The target was a bacterial response regulator.

Target sequence: MAARHPLRILLAEDNVVNQKLAMRLLQQMGYRADLASNGIEAIESVQRQTYDVVLMDVQMPDMDGLEASRKITARWRQQERPHIIAMTANAMQGDRDMCLAAGMDDYLTTIRVERLVEALNQVPARRDRS

Starting binder sequence: MSDEELRREYRREIDEALRELEEIARRTPDSGNIARLYNLARALVEDFPDDVEVLEDVLDAAKEYLRKLRQ

Folding the sequences together gives this model.
């Protein structure tokens, strides 16, 4: 998977146990990810490094994923920012609309390898031409 | 114990841990972290059911989370 579609991934997740499992899932697909423990760290990481995609947990303390996404999409133009994929455990209809309104590019309610593969395959691989 | 028996035992223990987590999530009004743990664990076990390292990681994570909830 990753060999054919390499991606620089940032995982924004506040729970340490969930971080470990999400990282293991990505590892099984051949990906590595950097970690951010909240929305503030996610913004700082995007500012510091180029990422192709952010896997953004919507429900985080301090700055949640919706607010972080709004700030990222307000700060950078679409071609300059990572693809933002929302991760949420409770997929009420209003939650999807809120994620899209915050500028998120995709939305996952069930984290299955098949669904994650589909979402990641849609992320454009950004090339650094410099 | 054979590798197949070990994997079967891990899957059984994971199923038990996940059922306990699901019961707790049902009684807890804000259970987003538990629900994400459940979904991640299910994804790993269902997609990699024969990988001992994956099964060990999932079981360890589920037990760690249950231990924290009991404190």
């Amino acid at each position: 998977m990753a060999a054919r579609h390499p991606l620089r991934i940032l995982l924004a997740e506040d729970n340490v146990v969930n971080q470990k499992l999400a990282m293991r899932l990505l590892q099984q697909m051949g990906y590595r990810a950097d970690l951010a423990s909240n929305g503030i760290e996610a913004i700082e990481s995007v500012q510091r490094q180029t990422y192709d995609v952010v896997l953004m947990d919507v429900q985080m303390p301090d700055m949640d994923g919706l607010e972080a996404s709004r700030k990222i999409t307000a700060r950078w133009r679409q071609q300059e920012r990572p693809h933002i994929i929302a991760m949420t455990a409770n997929a009420m209809q209003g939650d999807r609309d809120m994620c899209l309104a915050a500028g998120m590019d995709d939305y996952l309610t069930t984290i299955r390898v098949e669904r994650l593969v589909e979402a990641l395959n849609q992320v454009p691989a950004r090339r650094d031409r410099s | 114990m054979s590798d197949e028996e070990l994997r079967r035992e891990y899957r059984r223990e994971i199923d038990e841990a996940l059922r306990e987590l699901e019961e707790i999530a049902r009684r807890t009004p804000d259970s987003g972290n538990i629900a994400r743990l459940y979904n991640l664990a299910r994804a790993l076990v269902e997609d990699f059911p024969d990988d001992v390292e994956v099964l060990e990681d999932v079981l360890d994570a589920a037990k760690e989370y249950l231990r924290k909830l009991r404190q």

Binding was never measured; every structure and outcome here came from computational prediction.

## Variant 1: R36M

Arg36, in the binder's second helix, formed salt bridges with the target's Glu13, Asp14 and Asp57. In silico, the R36M variant's affinity improved over the starting design. Met36 gave up those bridges and settled against the target's Asn18, Met87, Thr88 and Ile111. Burying charges costs hydration, so a flexible nonpolar chain may have been a better bargain here than the ion pairs. R36M became the baseline.

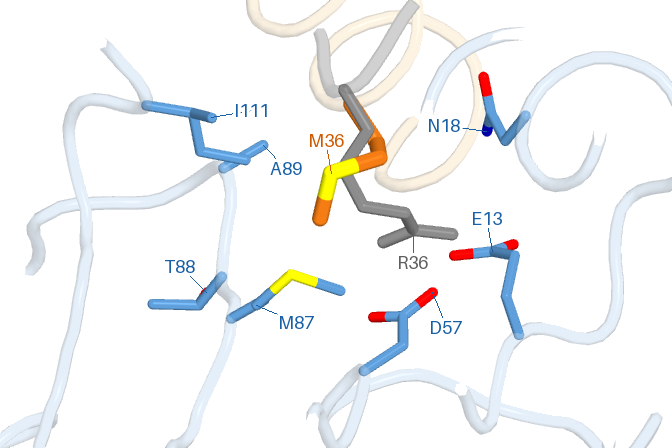
R36M near target Glu13, Asp57, Met87 and Ile111, with the old side chain in gray, the new one in orange and target residues in blue. Throughout, dashed lines are the polar contacts of just the one model drawn; the text follows the consensus of the predictions, so the two can differ.

## Variant 2: E53D

Glu53, in the binder's third helix, hydrogen-bonded through its backbone to the target's Arg24. E53D was predicted to render the binder neither more nor less potent. The shorter Asp53 only grazed Arg24, suggesting that the bond had contributed little. The baseline stayed as it was.

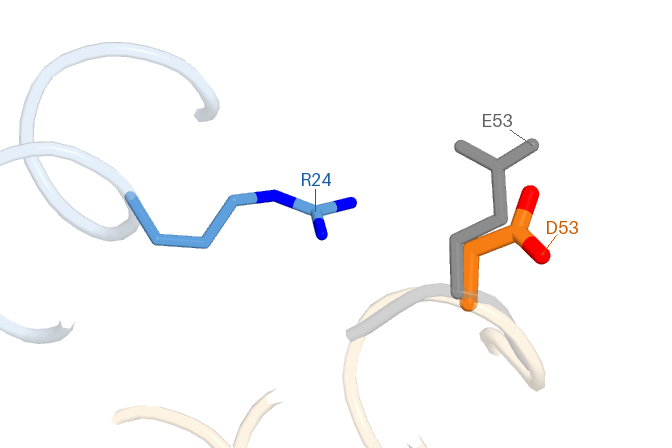
E53D beside target Arg24.

## Variant 3: L44F

The binder's Leu44, in helix 2, rested against Leu21, Arg24 and Leu25 on a target helix. With L44F, binding was expected to decrease relative to the baseline. Phe44 kept the same neighbors, and the binder's Glu46 added a contact with target Arg112, so the contacts alone did not explain the decline. A rigid ring probably fitted this spot less well than leucine. The change was dropped.

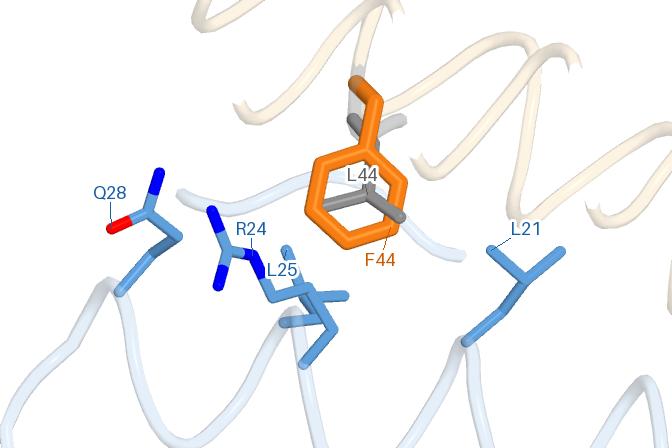
L44F among target Leu21, Arg24, Leu25 and Gln28.

## Variant 4: E4A/L37G/Y65A

Glu4, in the binder's first helix, had no lasting contact with the target. Leu37, in helix 2, touched target Leu21 and made a backbone hydrogen bond to Asn18, while Tyr65, in helix 3, lay against target Val17. The variant's computed affinity was on par with the baseline. Ala4 remained uninvolved, Gly37 lost Leu21 but kept the hydrogen bond, and Ala65 still reached Val17. The larger side chains appeared dispensable, although opposing effects could have canceled. None of the changes was kept.

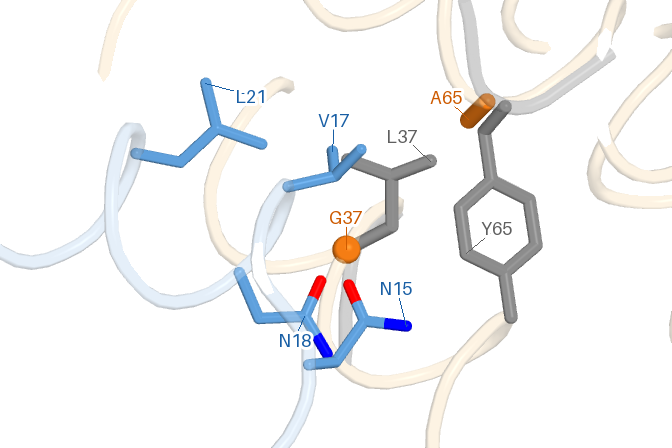
L37G and Y65A near target Asn15, Val17, Asn18 and Leu21.

## Variant 5: D47I

Asp47, at the end of the binder's helix 2, formed a salt bridge with target Arg112, touched Val113 and hydrogen-bonded to its backbone. D47I rendered the binder less potent in the model. Ile47 still touched Val113 but could make neither polar interaction, and the binder's Phe48 lost its own contact with Val113. The carboxylate probably anchored this end of the helix, and Asp47 stayed.

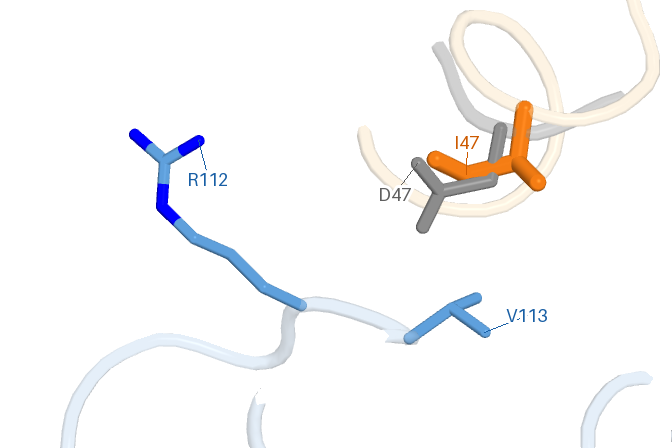
D47I beside target Arg112 and Val113.

## Variant 6: L40I/D47P/E53P

The binder's Leu40 sat in the middle of helix 2, among target Asn18, Leu21, Ala22 and Ile111. Asp47 held target Arg112 and Val113, and Glu53 made its backbone bond to Arg24. Together, these changes were expected to weaken binding relative to the baseline.

Ile40 reached only Leu21 and Ala22, Pro47 retained only its contact with Val113, and Pro53 hardly met Arg24. The binder also lost Glu46's bridge to Arg112 and Phe48's contact with Val113, though Tyr65 gained a hydrogen bond to target Asn15. Poorer packing, lost polar bonds and prolines in helices were all plausible causes, but could not be separated. The set was discarded.

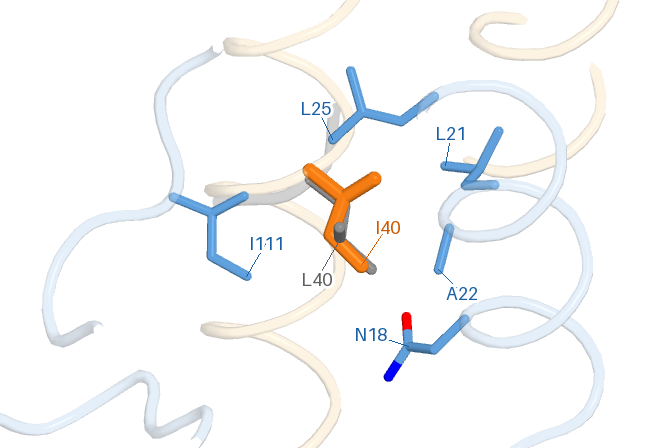
L40I among target Asn18, Leu21, Ala22, Leu25 and Ile111.

## Variant 7: D51H

Asp51, in the loop between the binder's second and third helices, only brushed target Arg24 and Gln28. In silico, the D51H variant's affinity matched the baseline. His51 was just as peripheral, which probably explained why removing the negative charge mattered so little. It was not adopted.

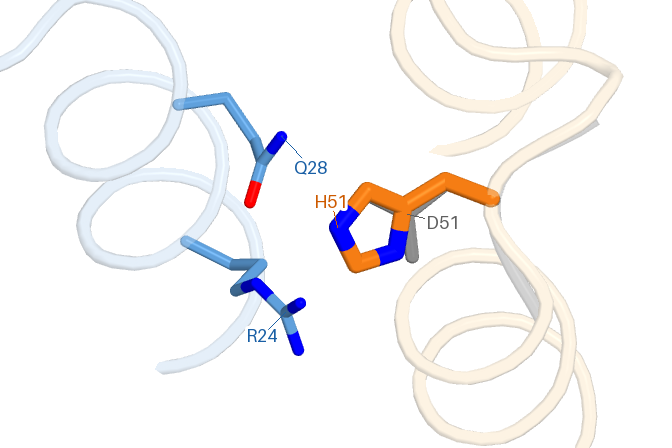
D51H near target Arg24 and Gln28.

## Variant 8: D57V

The binder's own Asp57, in helix 3, formed a salt bridge with target Arg24. D57V left the binder's predicted potency essentially unchanged. Val57 leaned against Arg24 instead. An arginine offers a nonpolar stem as well as a charged tip, so one modest interaction may have replaced another. The baseline kept its aspartate.

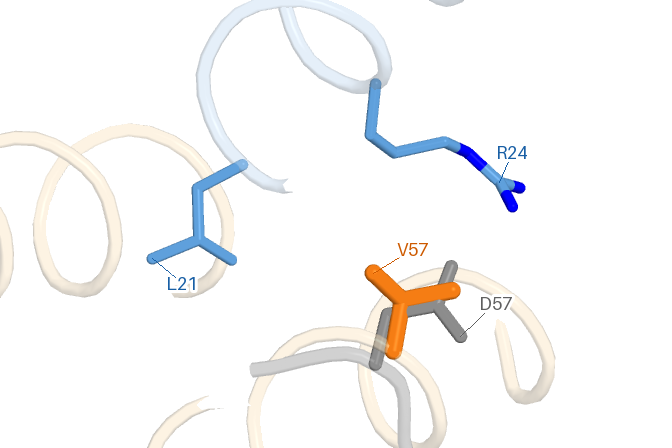
D57V near target Leu21 and Arg24.

## Variant 9: A35Y

Ala35, in the binder's helix 2, lay at the fringe of a target loop, scarcely reaching Ala89 and Asn90. With A35Y, binding was expected to stay level with the baseline. Tyr35 did make contact with Ala89, but a ring resting on so small a side chain probably buried too little surface to matter. It was not carried forward.

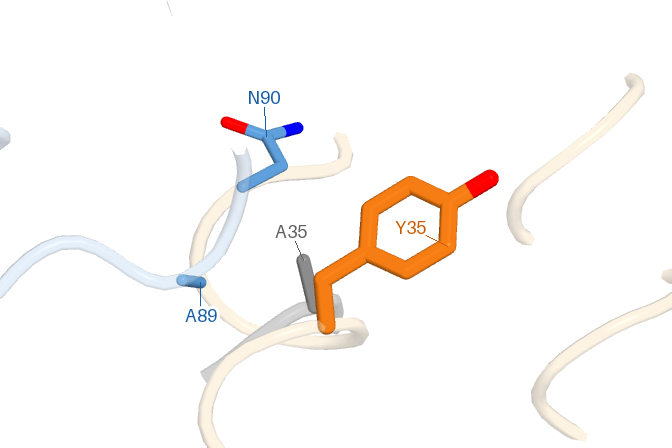
A35Y beside target Ala89 and Asn90.

## Variant 10: M36G/D47L/E53D

In the binder, Met36 touched target Asn18, Met87, Thr88 and Ile111, Asp47 bonded to Arg112 and Val113, and Glu53 made its backbone bond to Arg24. The variant's modeled affinity fell far below the baseline.

Gly36 kept only a glancing contact with Asn18. Leu47 touched Val113 without either polar bond, binder Phe48 lost Val113, and Asp53 only skimmed Arg24. Since E53D had been neutral alone, the damage probably came from emptying the methionine's site and removing the carboxylate at 47, in unknown proportions. The baseline stood.

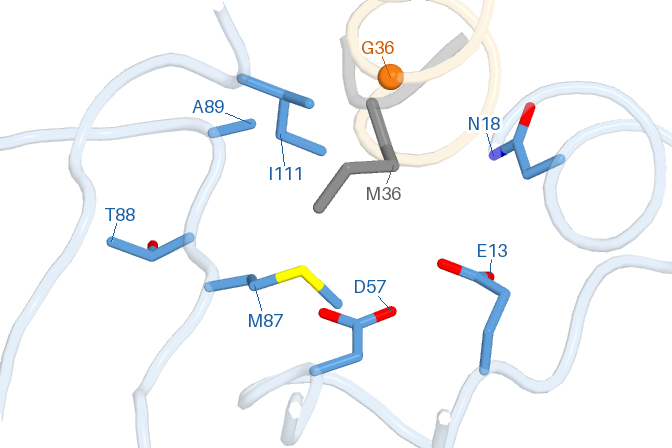
M36G near target Asn18, Met87, Thr88 and Ile111.

## Variant 11: T28K/Y38I/A61L

Neither Thr28, in a binder loop, nor Tyr38, in helix 2, made a persistent contact with the target. Ala61, in helix 3, touched target Leu21. T28K/Y38I/A61L was predicted to make the binder more potent than the baseline.

Lys28 and Ile38 also stayed out of the interface, whereas Leu61 spanned target Val17, Lys20 and Leu21. Binder Leu37 gained a contact with Val17, and Met36 lost the one with Ile111. Fuller coverage of the target helix was a plausible explanation, but no variant isolated A61L, and the other changes could have acted through the binder's fold. All three entered the new baseline.

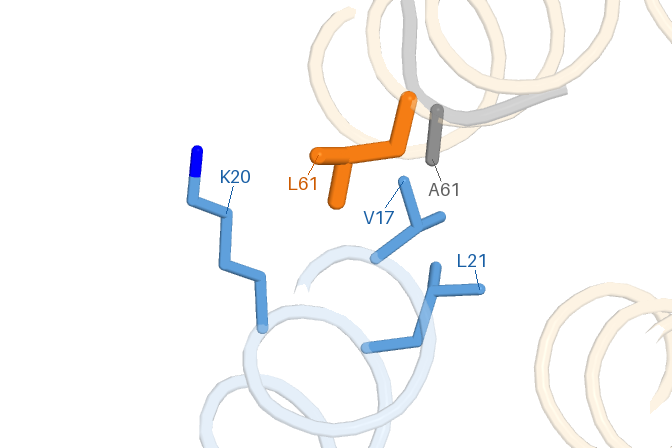
A61L against target Val17, Lys20 and Leu21.

## Variant 12: L37F

The binder's Leu37 now touched target Val17 and Leu21 and kept its backbone bond to Asn18. With L37F, binding was expected to hold at the baseline's level. Phe37 reproduced all of these interactions. Given the earlier neutral variant containing Gly37, this position seemed tolerant of size, perhaps because the hydrogen bond needed no particular side chain. Leucine was retained.

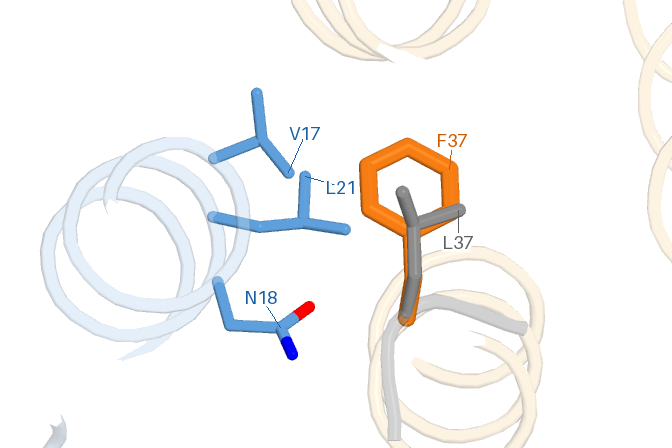
L37F near target Val17, Asn18 and Leu21.

## Variant 13: L44Y

Leu44 of the binder still lay against target Leu21, Arg24 and Leu25. In silico, the L44Y variant's affinity declined sharply relative to the baseline. Tyr44 kept those neighbors and added hydrogen bonds to the backbone of Leu21 and Leu25. Binder Glu46 gained a contact with Arg112, while Val54 lost target Gln28. As with phenylalanine, the ring was probably too bulky, and the new bonds may not have repaid the cost of burying a hydroxyl. The change was rejected.

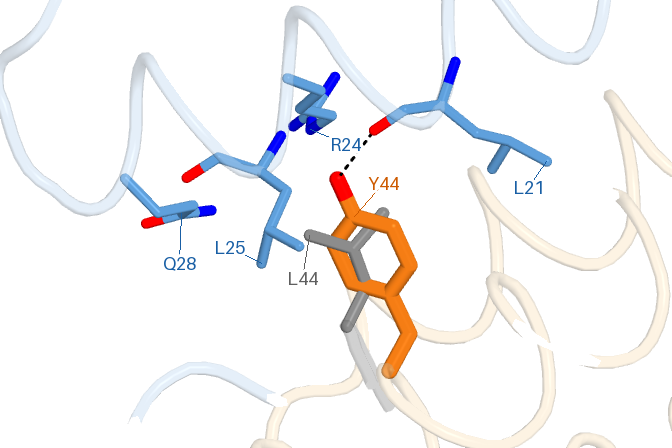
L44Y among target Leu21, Arg24, Leu25 and Gln28.

## Variant 14: E46P

Glu46, late in the binder's helix 2, formed a salt bridge with target Arg112. E46P lowered the binder's predicted potency. Pro46 had no stable partner on the target, and although binder Ala43 gained a contact with Leu25, Glu64 lost its bridge to target Lys20. The cause could have been the missing charge, proline's distortion of the helix, or both. Glu46 remained.

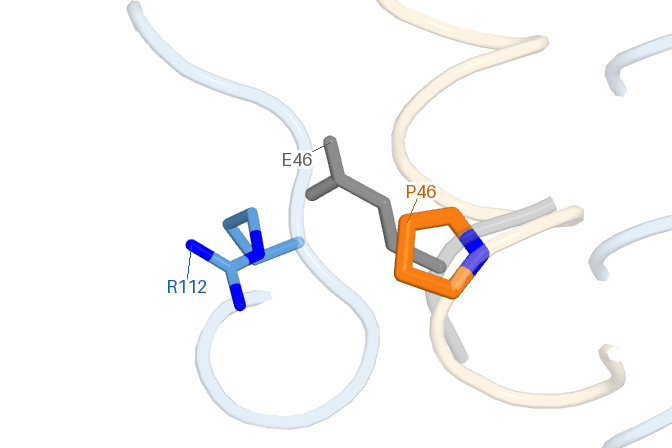
E46P beside target Arg112.

## Variant 15: E53A

In the current baseline, the binder's Glu53 made only slight contact with target Arg24. With E53A, binding was expected to remain about the same. Ala53 was equally marginal, while binder Met36 regained target Ile111 and Val54 picked up Arg24. As the aspartate had hinted, the side chain at 53 seemed to offer the interface little. The baseline was unchanged.

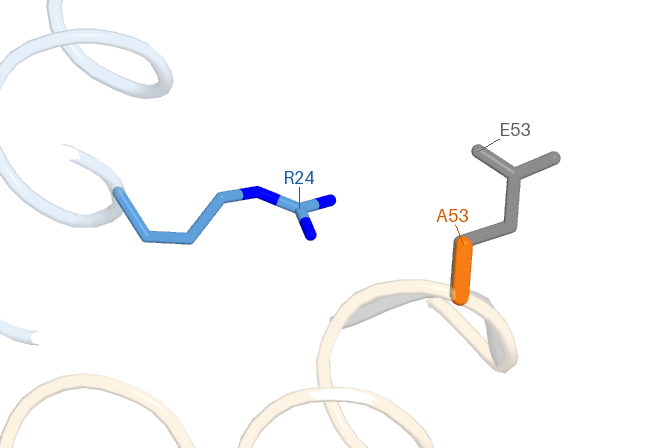
E53A beside target Arg24.

## Variant 16: A43D

Ala43, in the binder's helix 2, sat against target Arg112. The A43D variant's computed affinity dropped far below the baseline. Asp43 touched Ile111 and Arg112 and hydrogen-bonded to the Ile111 backbone, but formed no salt bridge with the arginine. Binder Asn39 also lost its hydrogen bond to the backbone of target Thr109. A carboxylate in this close-fitting spot was probably costly to dehydrate and may have nudged the target loop away. Alanine was kept.

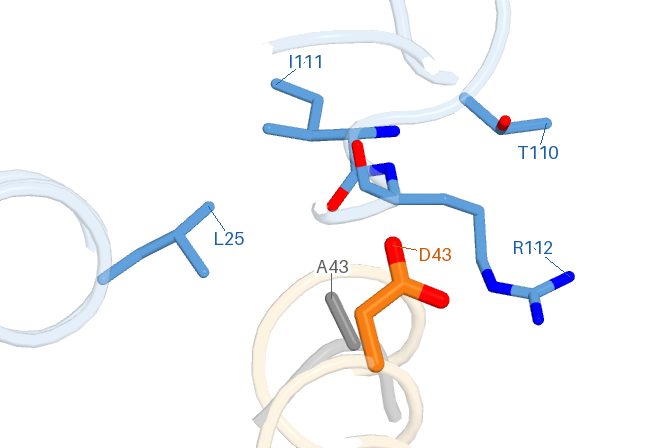
A43D near target Leu25, Thr110, Ile111 and Arg112.

## Variant 17: Y65V

Tyr65, in the binder's helix 3, rested on target Val17. Y65V rendered the binder neither more nor less potent in the prediction. Val65 preserved that contact, although binder Glu64 lost both its contact with Val17 and its bridge to Lys20. As in the variant containing Ala65, the ring appeared unnecessary, and the Glu64 bridge also looked expendable. The change was not taken up.

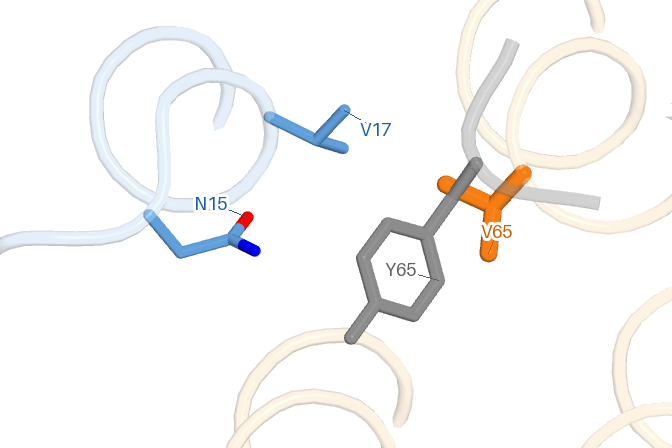
Y65V near target Asn15 and Val17.

## Variant 18: L40K

The binder's Leu40 filled the space among target Asn18, Leu21, Ala22 and Ile111. With L40K, binding was expected to decrease steeply relative to the baseline. Lys40 still touched Leu21, Ala22 and Ile111, but both it and binder Met36 lost Asn18. The likely problem was an unpaired charge in largely hydrophobic surroundings. Leu40 stayed.

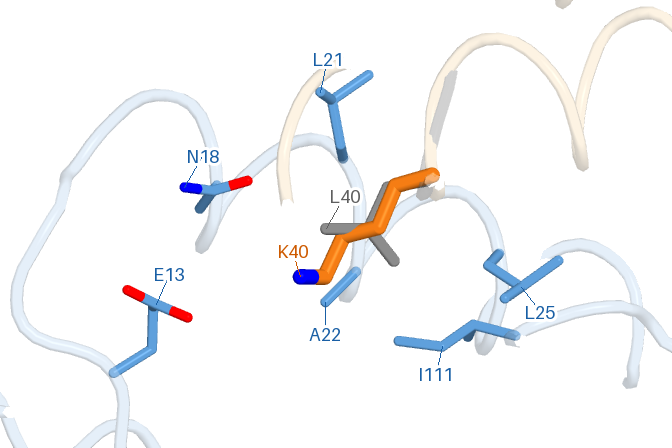
L40K among target Asn18, Leu21, Ala22, Leu25 and Ile111.

## What the target wants

The best design was variant 11, which carried T28K/R36M/Y38I/A61L and was predicted to bind far better than the starting design.

Final binder sequence: MSDEELRREYRREIDEALRELEEIARRKPDSGNIAMLINLARALVEDFPDDVEVLEDVLDLAKEYLRKLRQ

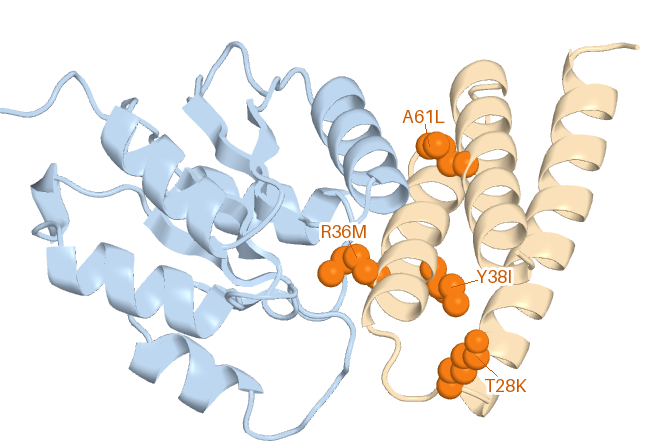
The final complex, with the target in pale blue, the binder in pale orange and the side chains that differ from the start as orange spheres.

The predictions favored a nonpolar face along the binder's helix 2. That meant methionine at 36 against target Met87 and Thr88, leucine at 40 among Leu21, Ala22 and Ile111, a small alanine at 43, and leucine at 44 against Leu21 and Leu25. At the end of that helix they favored acidic residues, with Glu46 and Asp47 pairing with target Arg112 and Asp47 also bonding to the Val113 backbone. In helix 3, leucine at 61 covered target Val17, Lys20 and Leu21, though its benefit was only seen alongside T28K and Y38I.

Binder positions 35, 37, 51, 53, 57 and 65 tolerated substitution without a predicted gain. The models argued against charge at 36, 40 or 43, aromatic rings at 44, proline at 46 and loss of the carboxylate at 47. On this surface, close nonpolar fit in the center appeared to count for more than extra hydrogen bonds or salt bridges there.